A phenylalanine on a loop of the target, flanked by a second phenylalanine and a pair of cysteines, is the landmark of this binding site. The target is a DUF3299 domain-containing protein from Bacteroidales, possibly just one domain of it, and the binder is a 92-residue minibinder.

Target sequence: MKKVFFAIIFICCFCSVKAQKAIAWQALNDVTWKRSYVKALDGYYDVARFGASIEALNNKEILIKGFYVPIDMEGKIFALSKSPSNMCFFCGTGGIETVMEIFVKKGHKELKRVKTDKYIEIKGILRLNRNDPYHLMYMLYDAELVRVIK

Starting binder: PPKLELKKDDDLIVDVEVNGQIRTVPYRVEEVDGENFAAMSKDGKASMLVWIDDDGTPKVKSNIGPVLKARMIREEDAITLDLGNQTLTIRK

The two are predicted to dock like this:
């Protein structure tokens, strides 16, 4: 008498769980630049073109580490940077793929208390900026401090 | 007091200070319109647009950065633009 065992095909598809994706800055390196007409400024500027792996991160919640620094004179616009000294907007296109503009989640106060140049872990929704001249190419929306590392 | 005046095709030396480190970048003036000007680095990889907004606020835009408010100081031999995390000192 042969027992027919129905092997339950265990579908190992764990992709149905919405999880934060921890990324390193290398995941954001595949960017090229094209000089393009930008209507909002009536002129030609370098516009980012994102590789497929970066496009797949658009609108996803991510975790990323970096140095938390202000970029404006009033201390109202903040960035996360891979290096504390790599952000030169007037030196050429290189290095800006390692900078991300931070938009703090409404009501989140912990990021306002982080001293400049602290190395932190932060989470938020990655948004790719293709055509708004008032913002950086990488934007992190609804950003929250996860922890101060150093 | 006399102030540095820029003309199209002037060569500029731009010192960019970020986090206590200074980089010196050669630029050339592309356009001038009153207090407003545009310049491009000699290697063609960086640009700046400097203008005074309708409310009198100086603004700066690079080819890759956001539009930033500036504090502008114009002197006989230099224009200084304080942007917060970066300071530009522009000389002929």
């Amino acid at each position: 008498m042969k027992k027919v065992f129905f092997a339950i095909i265990f579908i190992c598809c764990f992709c149905s769980v919405k999880a934060q994706k921890a990324i390193a800055w290398q995941a954001l390196n595949d960017v090229t630049w094209k000089r393009s007409y930008v209507k909002a400024l009536d002129g030609y500027y370098d516009v980012a073109r994102f590789g497929a792996s970066i496009e797949a991160l658009n609108n996803k919640e991510i975790l990323i580490k970096g140095f938390y620094v202000p970029i404006d004179m009033e201390g109202k616009i903040f960035a996360l940077s891979k290096s504390p000294s790599n952000m030169c907007f007037f030196c050429g296109t290189g290095g800006i793929e390692t900078v991300m503009e931070i938009f703090v989640k409404k009501g989140h106060k912990e990021l306002k208390r982080v001293k400049t140049d602290k190395y932190i872990e932060i989470k938020g929704i990655l948004r790719l900026n293709r055509n708004d001249p008032y913002h950086l190419m990488y934007m992190l929306y609804d950003a929250e401090l996860v922890r101060v590392i150093k | 007091p006399p102030k540095l005046e820029l003309k199209k095709d002037d060569d500029l030396i731009v010192d960019v200070e970020v986090n206590g480190q200074i980089r010196t970048v050669p630029y050339r003036v592309e356009e001038v319109d009153g207090e407003n000007f545009a310049a491009m680095s000699k290697d063609g990889k960086a640009s700046m647009l400097v203008w005074i907004d309708d409310d009198g606020t100086p603004k700066v835009k690079s080819n890759i950065g956001p539009v930033l408010k500036a504090r502008m100081i114009r002197e006989e031999d230099a224009i200084t633009l304080d942007l917060g995390n970066q300071t530009l000192t522009i000389r002929k």

Every structure and every change in binding described here comes from computation, with nothing measured in the lab.

The landmark is target Phe90. At the start, binder Ala46, Met48, Val60, Ser62, Leu83 and Leu88 surround it, and binder Tyr27 hydrogen-bonds to its backbone. Each step makes one or more replacements in the parent sequence, meaning the best design so far, and is judged against it.

## Step 1: positions 49, 62 and 83

With p.Leu49Ile, p.Ser62Gln and p.Leu83Glu, predicted binding is worse than that of the parent sequence, which stays. Binder strand residue Ile49 gains contact with target Tyr45, and Gln62 keeps serine's contacts. On a binder loop, however, Glu83 loses leucine's packing against target Phe90 and its backbone hydrogen bond with target Met73. A carboxylate may suit this nonpolar spot poorly, though it is not tested alone.

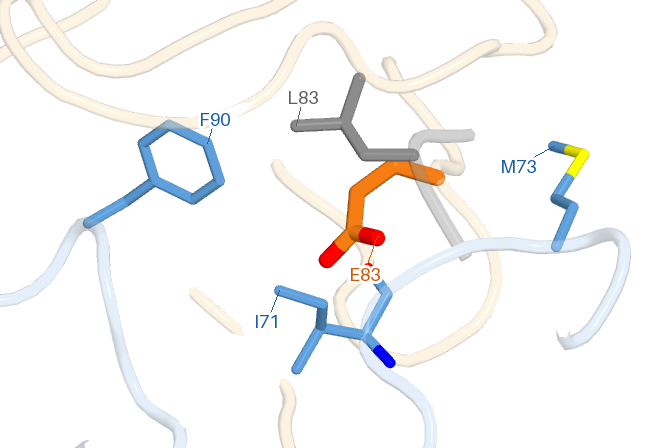
Binder p.Leu83Glu near target Ile71, Met73 and Phe90, with the old side chain gray, the new one orange and target residues blue. These views use one predicted model apiece and draw its polar contacts as dashes; the description keeps to bonds found in a majority of the models.

## Step 2: position 84

In the model, p.Gly84Asn appears to compromise binding and is dropped. Glycine in this binder loop only grazes target Asp72 and Met73, whereas asparagine lies against both and hydrogen-bonds to the Asp72 backbone. Yet neighboring binder Leu83 loses its backbone bond with target Met73. Glycine's flexibility may be what permits that pairing.

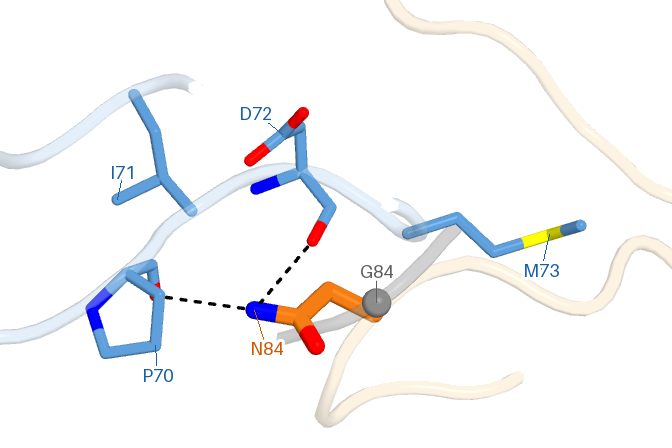
Binder p.Gly84Asn beside target Pro70, Ile71, Asp72 and Met73.

## Step 3: positions 46, 66 and 68

Grafting p.Ala46Gly, p.Pro66Val and p.Leu68Phe onto the parent sequence loosens its predicted grip, so none is kept. Binder Phe68 reaches target Phe90 as well as Phe89, but Gly46 lacks the methyl that rested on Phe90. In the binder loop, Val66 holds only target Leu136, giving up Phe89, Tyr134 and His135, and binder Val67 loses its backbone bond with target Pro133. These losses plausibly outweigh the added aromatic contact.

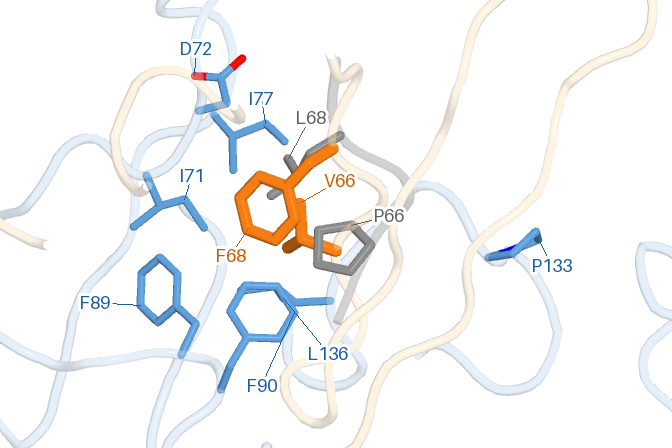
Binder p.Pro66Val and p.Leu68Phe among target residues including Phe89, Phe90, Pro133 and Leu136.

## Step 4: position 67

The p.Val67Ile variant is predicted to bind more strongly and becomes the parent sequence. This binder loop residue keeps its backbone bond with target Pro133 and its contact with Tyr134, and now also nestles against Pro133. Isoleucine retains valine's branched shape while adding a carbon, which probably fills spare room without disturbing the backbone.

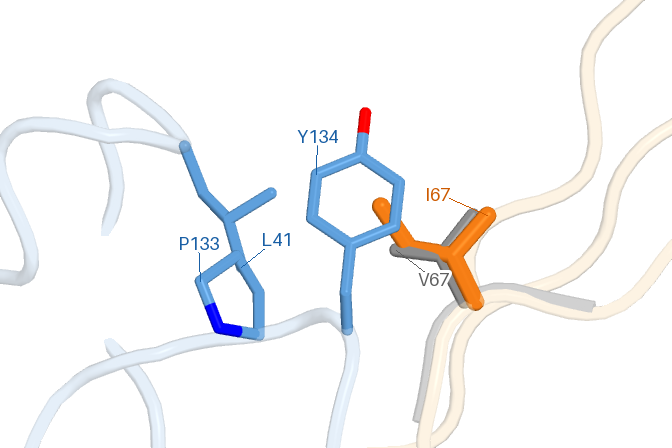
Binder p.Val67Ile with target Leu41, Pro133 and Tyr134.

## Step 5: position 63

Predicted binding for p.Asn63Glu falls below that of the parent sequence, and asparagine stays. Binder loop residue Asn63 hydrogen-bonds to target Asp46. Glutamate forms a salt bridge with target Arg35, touches Tyr45 and bonds to the Asp46 backbone, but also brings negative charge close to that aspartate. Repulsion may cancel the gains, and binder Ser62 also loses its hydrogen bond to the target Phe89 backbone.

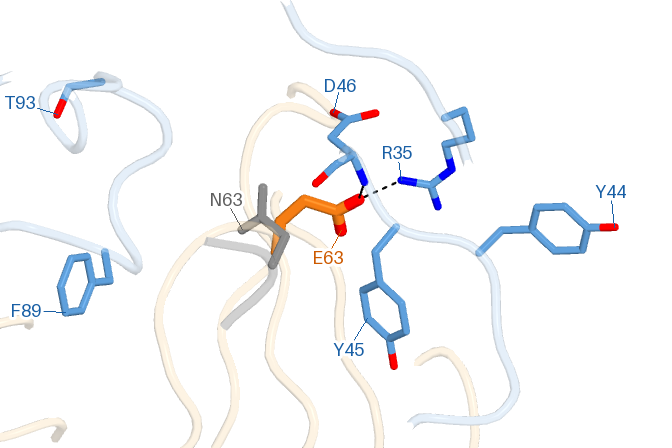
Binder p.Asn63Glu near target Arg35, Tyr45 and Asp46.

## Step 6: position 61

As modelled, p.Lys61Gln seems to weaken binding and is set aside. Lysine extends from a binder strand to lie against target Pro133, which the shorter glutamine hardly reaches. The bond from binder Ser62 to target Phe89 also disappears. Lysine's long hydrocarbon stem may matter here, since it has no salt bridge to lose.

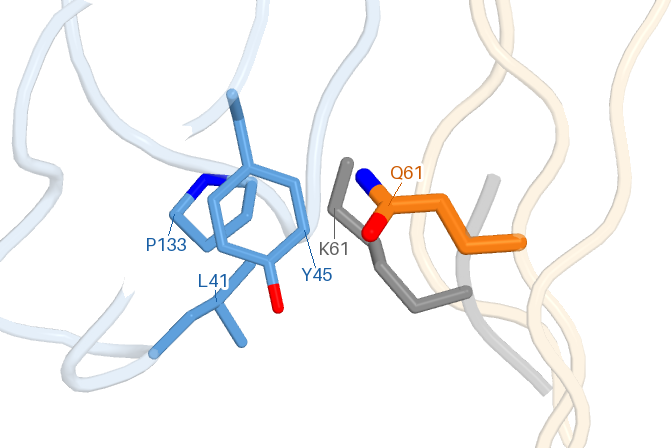
Binder p.Lys61Gln with target Leu41, Tyr45 and Pro133.

## Step 7: positions 60, 85 and 86

Introducing p.Val60Ala, p.Asn85Leu and p.Gln86Glu tightens the predicted grip, and all three enter the parent sequence. Binder loop residue Leu85 still lies against target Ile71 and Met87, but trades asparagine's hydrogen bond to the Pro70 backbone for backbone pairing with Ile71. Binder Glu86 bonds to the backbone of target Phe89 and Phe90, where glutamine bonded to Met87 and Phe89. Binder strand residue Ala60 largely withdraws from Phe90.

Leucine suits nonpolar neighbors, and a carboxylate can accept bonds from backbone NH groups, but the credit cannot be divided.

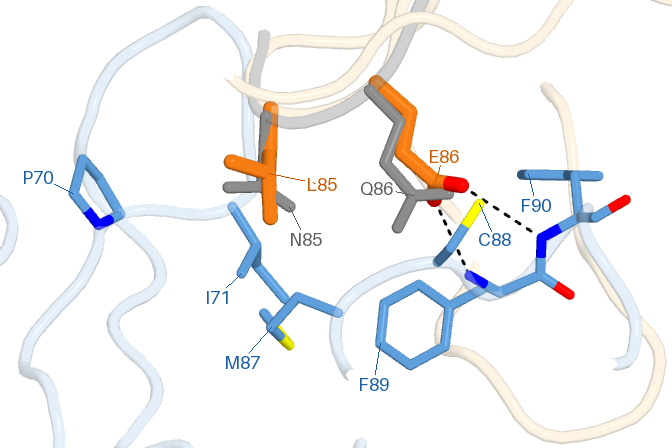
Binder p.Gln86Glu and p.Asn85Leu beside target Pro70, Ile71 and Met87 through Phe90.

## Step 8: positions 16, 19 and 66

The variant with p.Val16Ile, p.Asn19Arg and p.Pro66Leu is expected to bind more strongly and takes over as the parent sequence. Binder strand residue Ile16 keeps valine's contacts with target Cys88, Phe90 and Cys91. From a binder loop, Arg19 forms a salt bridge with target Asp117, which asparagine only brushed. Binder Leu66 adds target Ile77 and Phe89 to proline's contacts with Ile71 and Tyr134 through Leu136. Both the charge pairing and the deeper nonpolar reach could contribute.

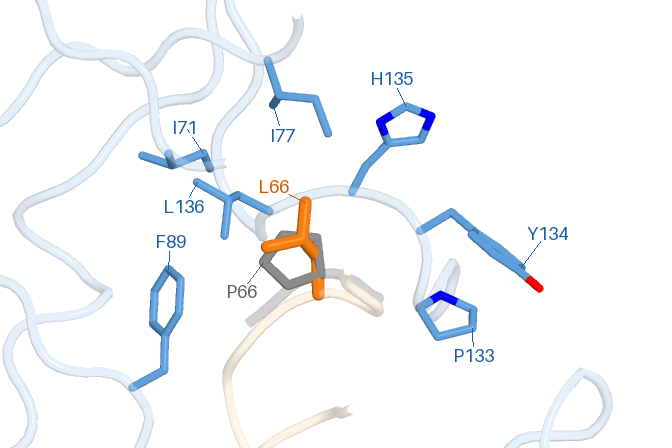
Binder p.Pro66Leu among target Ile71, Ile77, Phe89 and Pro133 through Leu136.

## Step 9: positions 27, 64 and 83

With p.Tyr27Val, p.Ile64Val and p.Leu83Trp, predicted binding is far worse than that of the parent sequence, and all are discarded. Binder Val64 still meets target Trp33 and Ile96, and Trp83 preserves leucine's contacts. The clearest loss is on a binder strand, where Val27 cannot replace tyrosine's hydrogen bond to the target Phe90 backbone. Tryptophan's bulk may also shift the fit, as binder Leu66 leaves target Phe89.

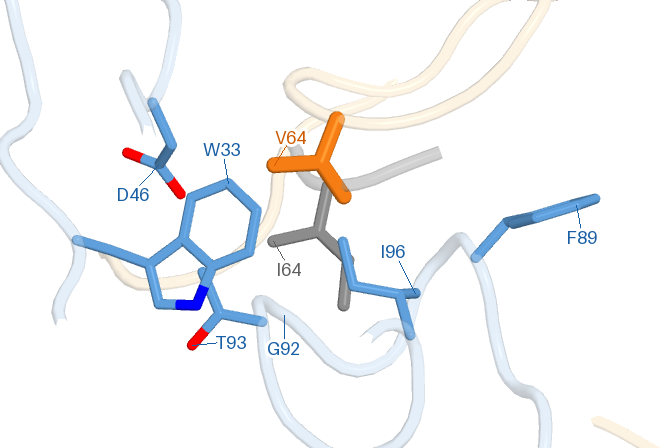
Binder p.Ile64Val near target residues including Trp33, Thr93 and Ile96.

## Step 10: position 89

In the model, p.Thr89Val appears neutral, and the parent sequence stands. Neither side chain at this binder strand position makes lasting contact with the target, so exchanging a hydroxyl for a methyl probably goes unnoticed at the interface.

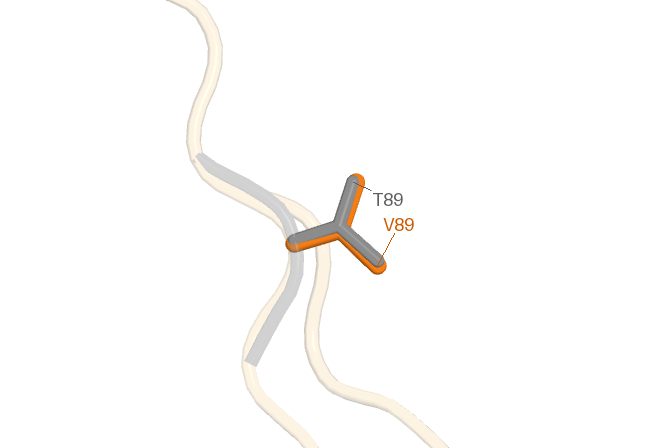
Binder p.Thr89Val, with no target residue close enough to draw.

## Step 11: positions 18, 68 and 86

Grafting on p.Val18Met, p.Leu68Met and p.Glu86Lys greatly loosens the predicted grip, so the parent sequence remains. Binder Met18 gains target Ser85 and Met87, and Met68 moves from target Asp72 to Phe89 and Phe90. Binder Lys86 bonds to the target Met87 backbone instead of Phe89 and loses contact with Cys88 and Phe89. Binder Leu83 and Leu85 both lose their backbone pairing, suggesting that the charge reversal may displace their whole loop.

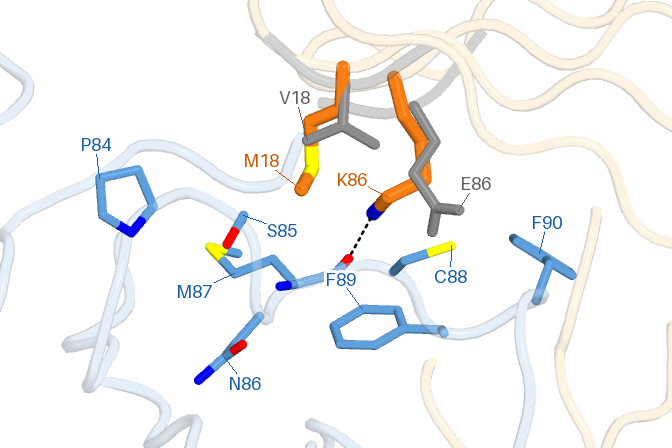
Binder p.Glu86Lys and p.Val18Met along target Pro84 through Phe90.

## Step 12: positions 62, 67 and 84

The variant carrying p.Ser62Ala, p.Ile67Trp and p.Gly84Lys is predicted to bind much less strongly and is not retained. Without a hydroxyl, binder strand residue Ala62 loses the bond to the target Phe89 backbone. Binder Trp67 keeps target Tyr134 but loses both packing and backbone pairing with Pro133, perhaps because it is too large. Binder Lys84 gains target Asp72 and Met73, while Ile64 comes away from target Trp33 and Ile96.

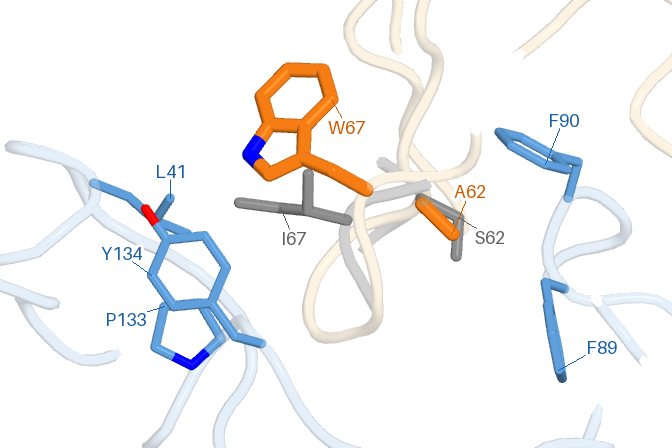
Binder p.Ile67Trp and p.Ser62Ala with target Phe89, Phe90, Pro133 and Tyr134.

## Step 13: positions 48, 69 and 83

For p.Met48Glu, p.Lys69Tyr and p.Leu83Arg, predicted binding is far below that of the parent sequence, which is kept. The variant cannot be placed reliably on the target, so its contacts are unknown. The replacements put charges where binder Met48 and Leu83 covered target Phe90, and remove the salt bridge from binder Lys69 to target Glu74. Any of these could be costly.

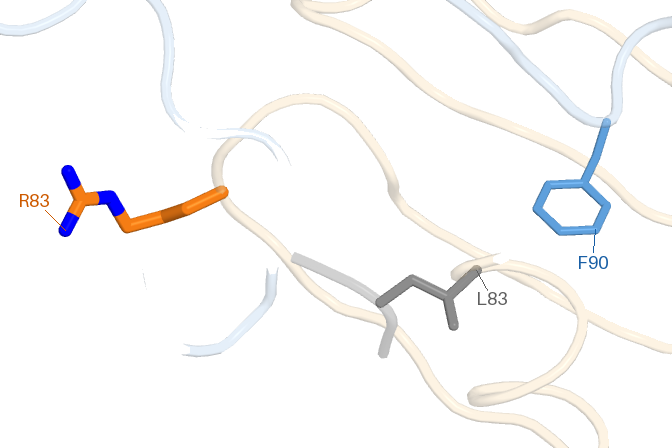
Binder p.Leu83Arg near target Phe90, with the variant laid onto the parent sequence's pose.

## Step 14: position 91

As modelled, p.Arg91Gln seems to leave binding about the same and is not adopted. Neither residue at this binder strand position holds onto the target, so the charge here probably matters little to the interface.

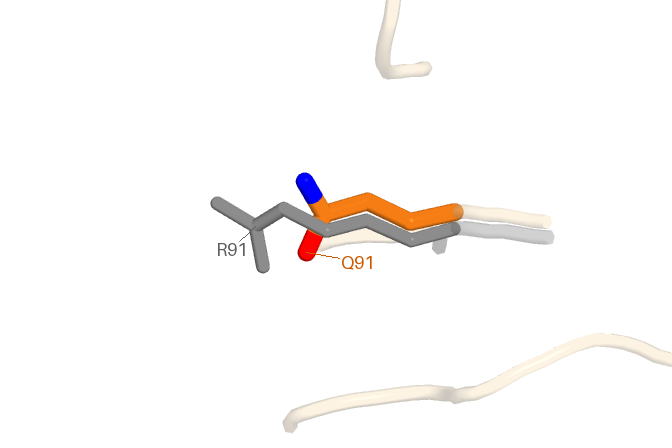
Binder p.Arg91Gln, with no target residue near enough to show.

## Step 15: positions 19, 71 and 86

Introducing p.Arg19Gly, p.Arg71Lys and p.Glu86Arg sharply weakens the predicted grip, and none carries forward. Binder Gly19 forfeits the salt bridge with target Asp117, while Lys71, on a strand, still touches target Met73. Binder Arg86 bonds to the backbone of target Ile71 and Met87 rather than Phe89, and Leu85 loses its pairing with Ile71. This echoes step 11, although the missing salt bridge may share the blame.

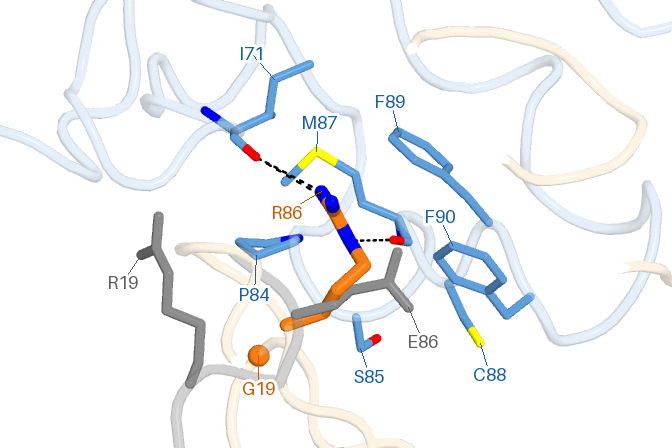
Binder p.Glu86Arg and p.Arg19Gly near target Ile71, Pro84, Met87, Phe89 and Phe90.

## Step 16: positions 19, 70 and 83

The variant with p.Arg19Tyr, p.Ala70Arg and p.Leu83Gln is expected to bind less strongly, leaving the parent sequence in place. Binder Tyr19 spreads over target Val69, Pro84 and Ser85, but exchanges the Asp117 salt bridge for a hydrogen bond. Binder loop residue Arg70 reaches target Phe90, while Gln83 leaves it, keeping only the backbone bond with Met73. Binder Leu66 also loses target Ile71, Ile77 and Tyr134. The new contacts apparently do not repay these losses.

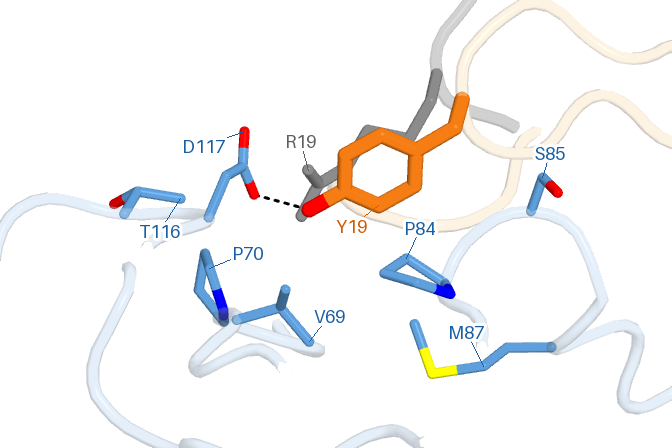
Binder p.Arg19Tyr with target Val69, Pro84, Ser85 and Asp117.

## The design and its site

The best design comes from step 8 and includes the replacements of steps 4 and 7. It has a confidently modelled interface and is predicted to bind far better than the start.

Final binder: PPKLELKKDDDLIVDIEVRGQIRTVPYRVEEVDGENFAAMSKDGKASMLVWIDDDGTPKAKSNIGLILKARMIREEDAITLDLGLETLTIRK

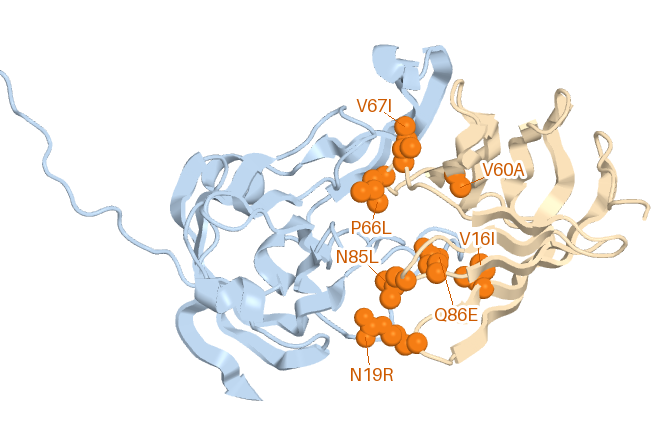
The final complex, with the target pale blue, the binder pale orange and side chains that differ from the start as orange spheres.

The predictions favor nonpolar cover for target Phe90 from binder Ile16, Met48, Leu83 and Leu88, with Tyr27, Ser62 and Glu86 hydrogen-bonding to the backbone of target Phe89 and Phe90. They favor medium-sized aliphatic residues in the binder loops: Ile64 at target Trp33 and Ile96, Leu66 between Phe89 and Leu136, Ile67 at Pro133, and Leu85 at Ile71. Binder residues 67, 83 and 85 also pair backbone to backbone with the target. Around this core, the favored design sets Arg19 against target Asp117, Lys69 against Glu74, neutral Asn63 against Asp46, and the long Lys61 along Pro133.

Single replacements argue against acid at binder position 63, glutamine at 61 and asparagine in place of Gly84. Combined replacements argue, less certainly, against positive charge at 86, polar or bulky residues at 83, tryptophan at 67 and losing Tyr27. Above all, the predictions disfavor new side-chain contacts that come at the price of the backbone pairings.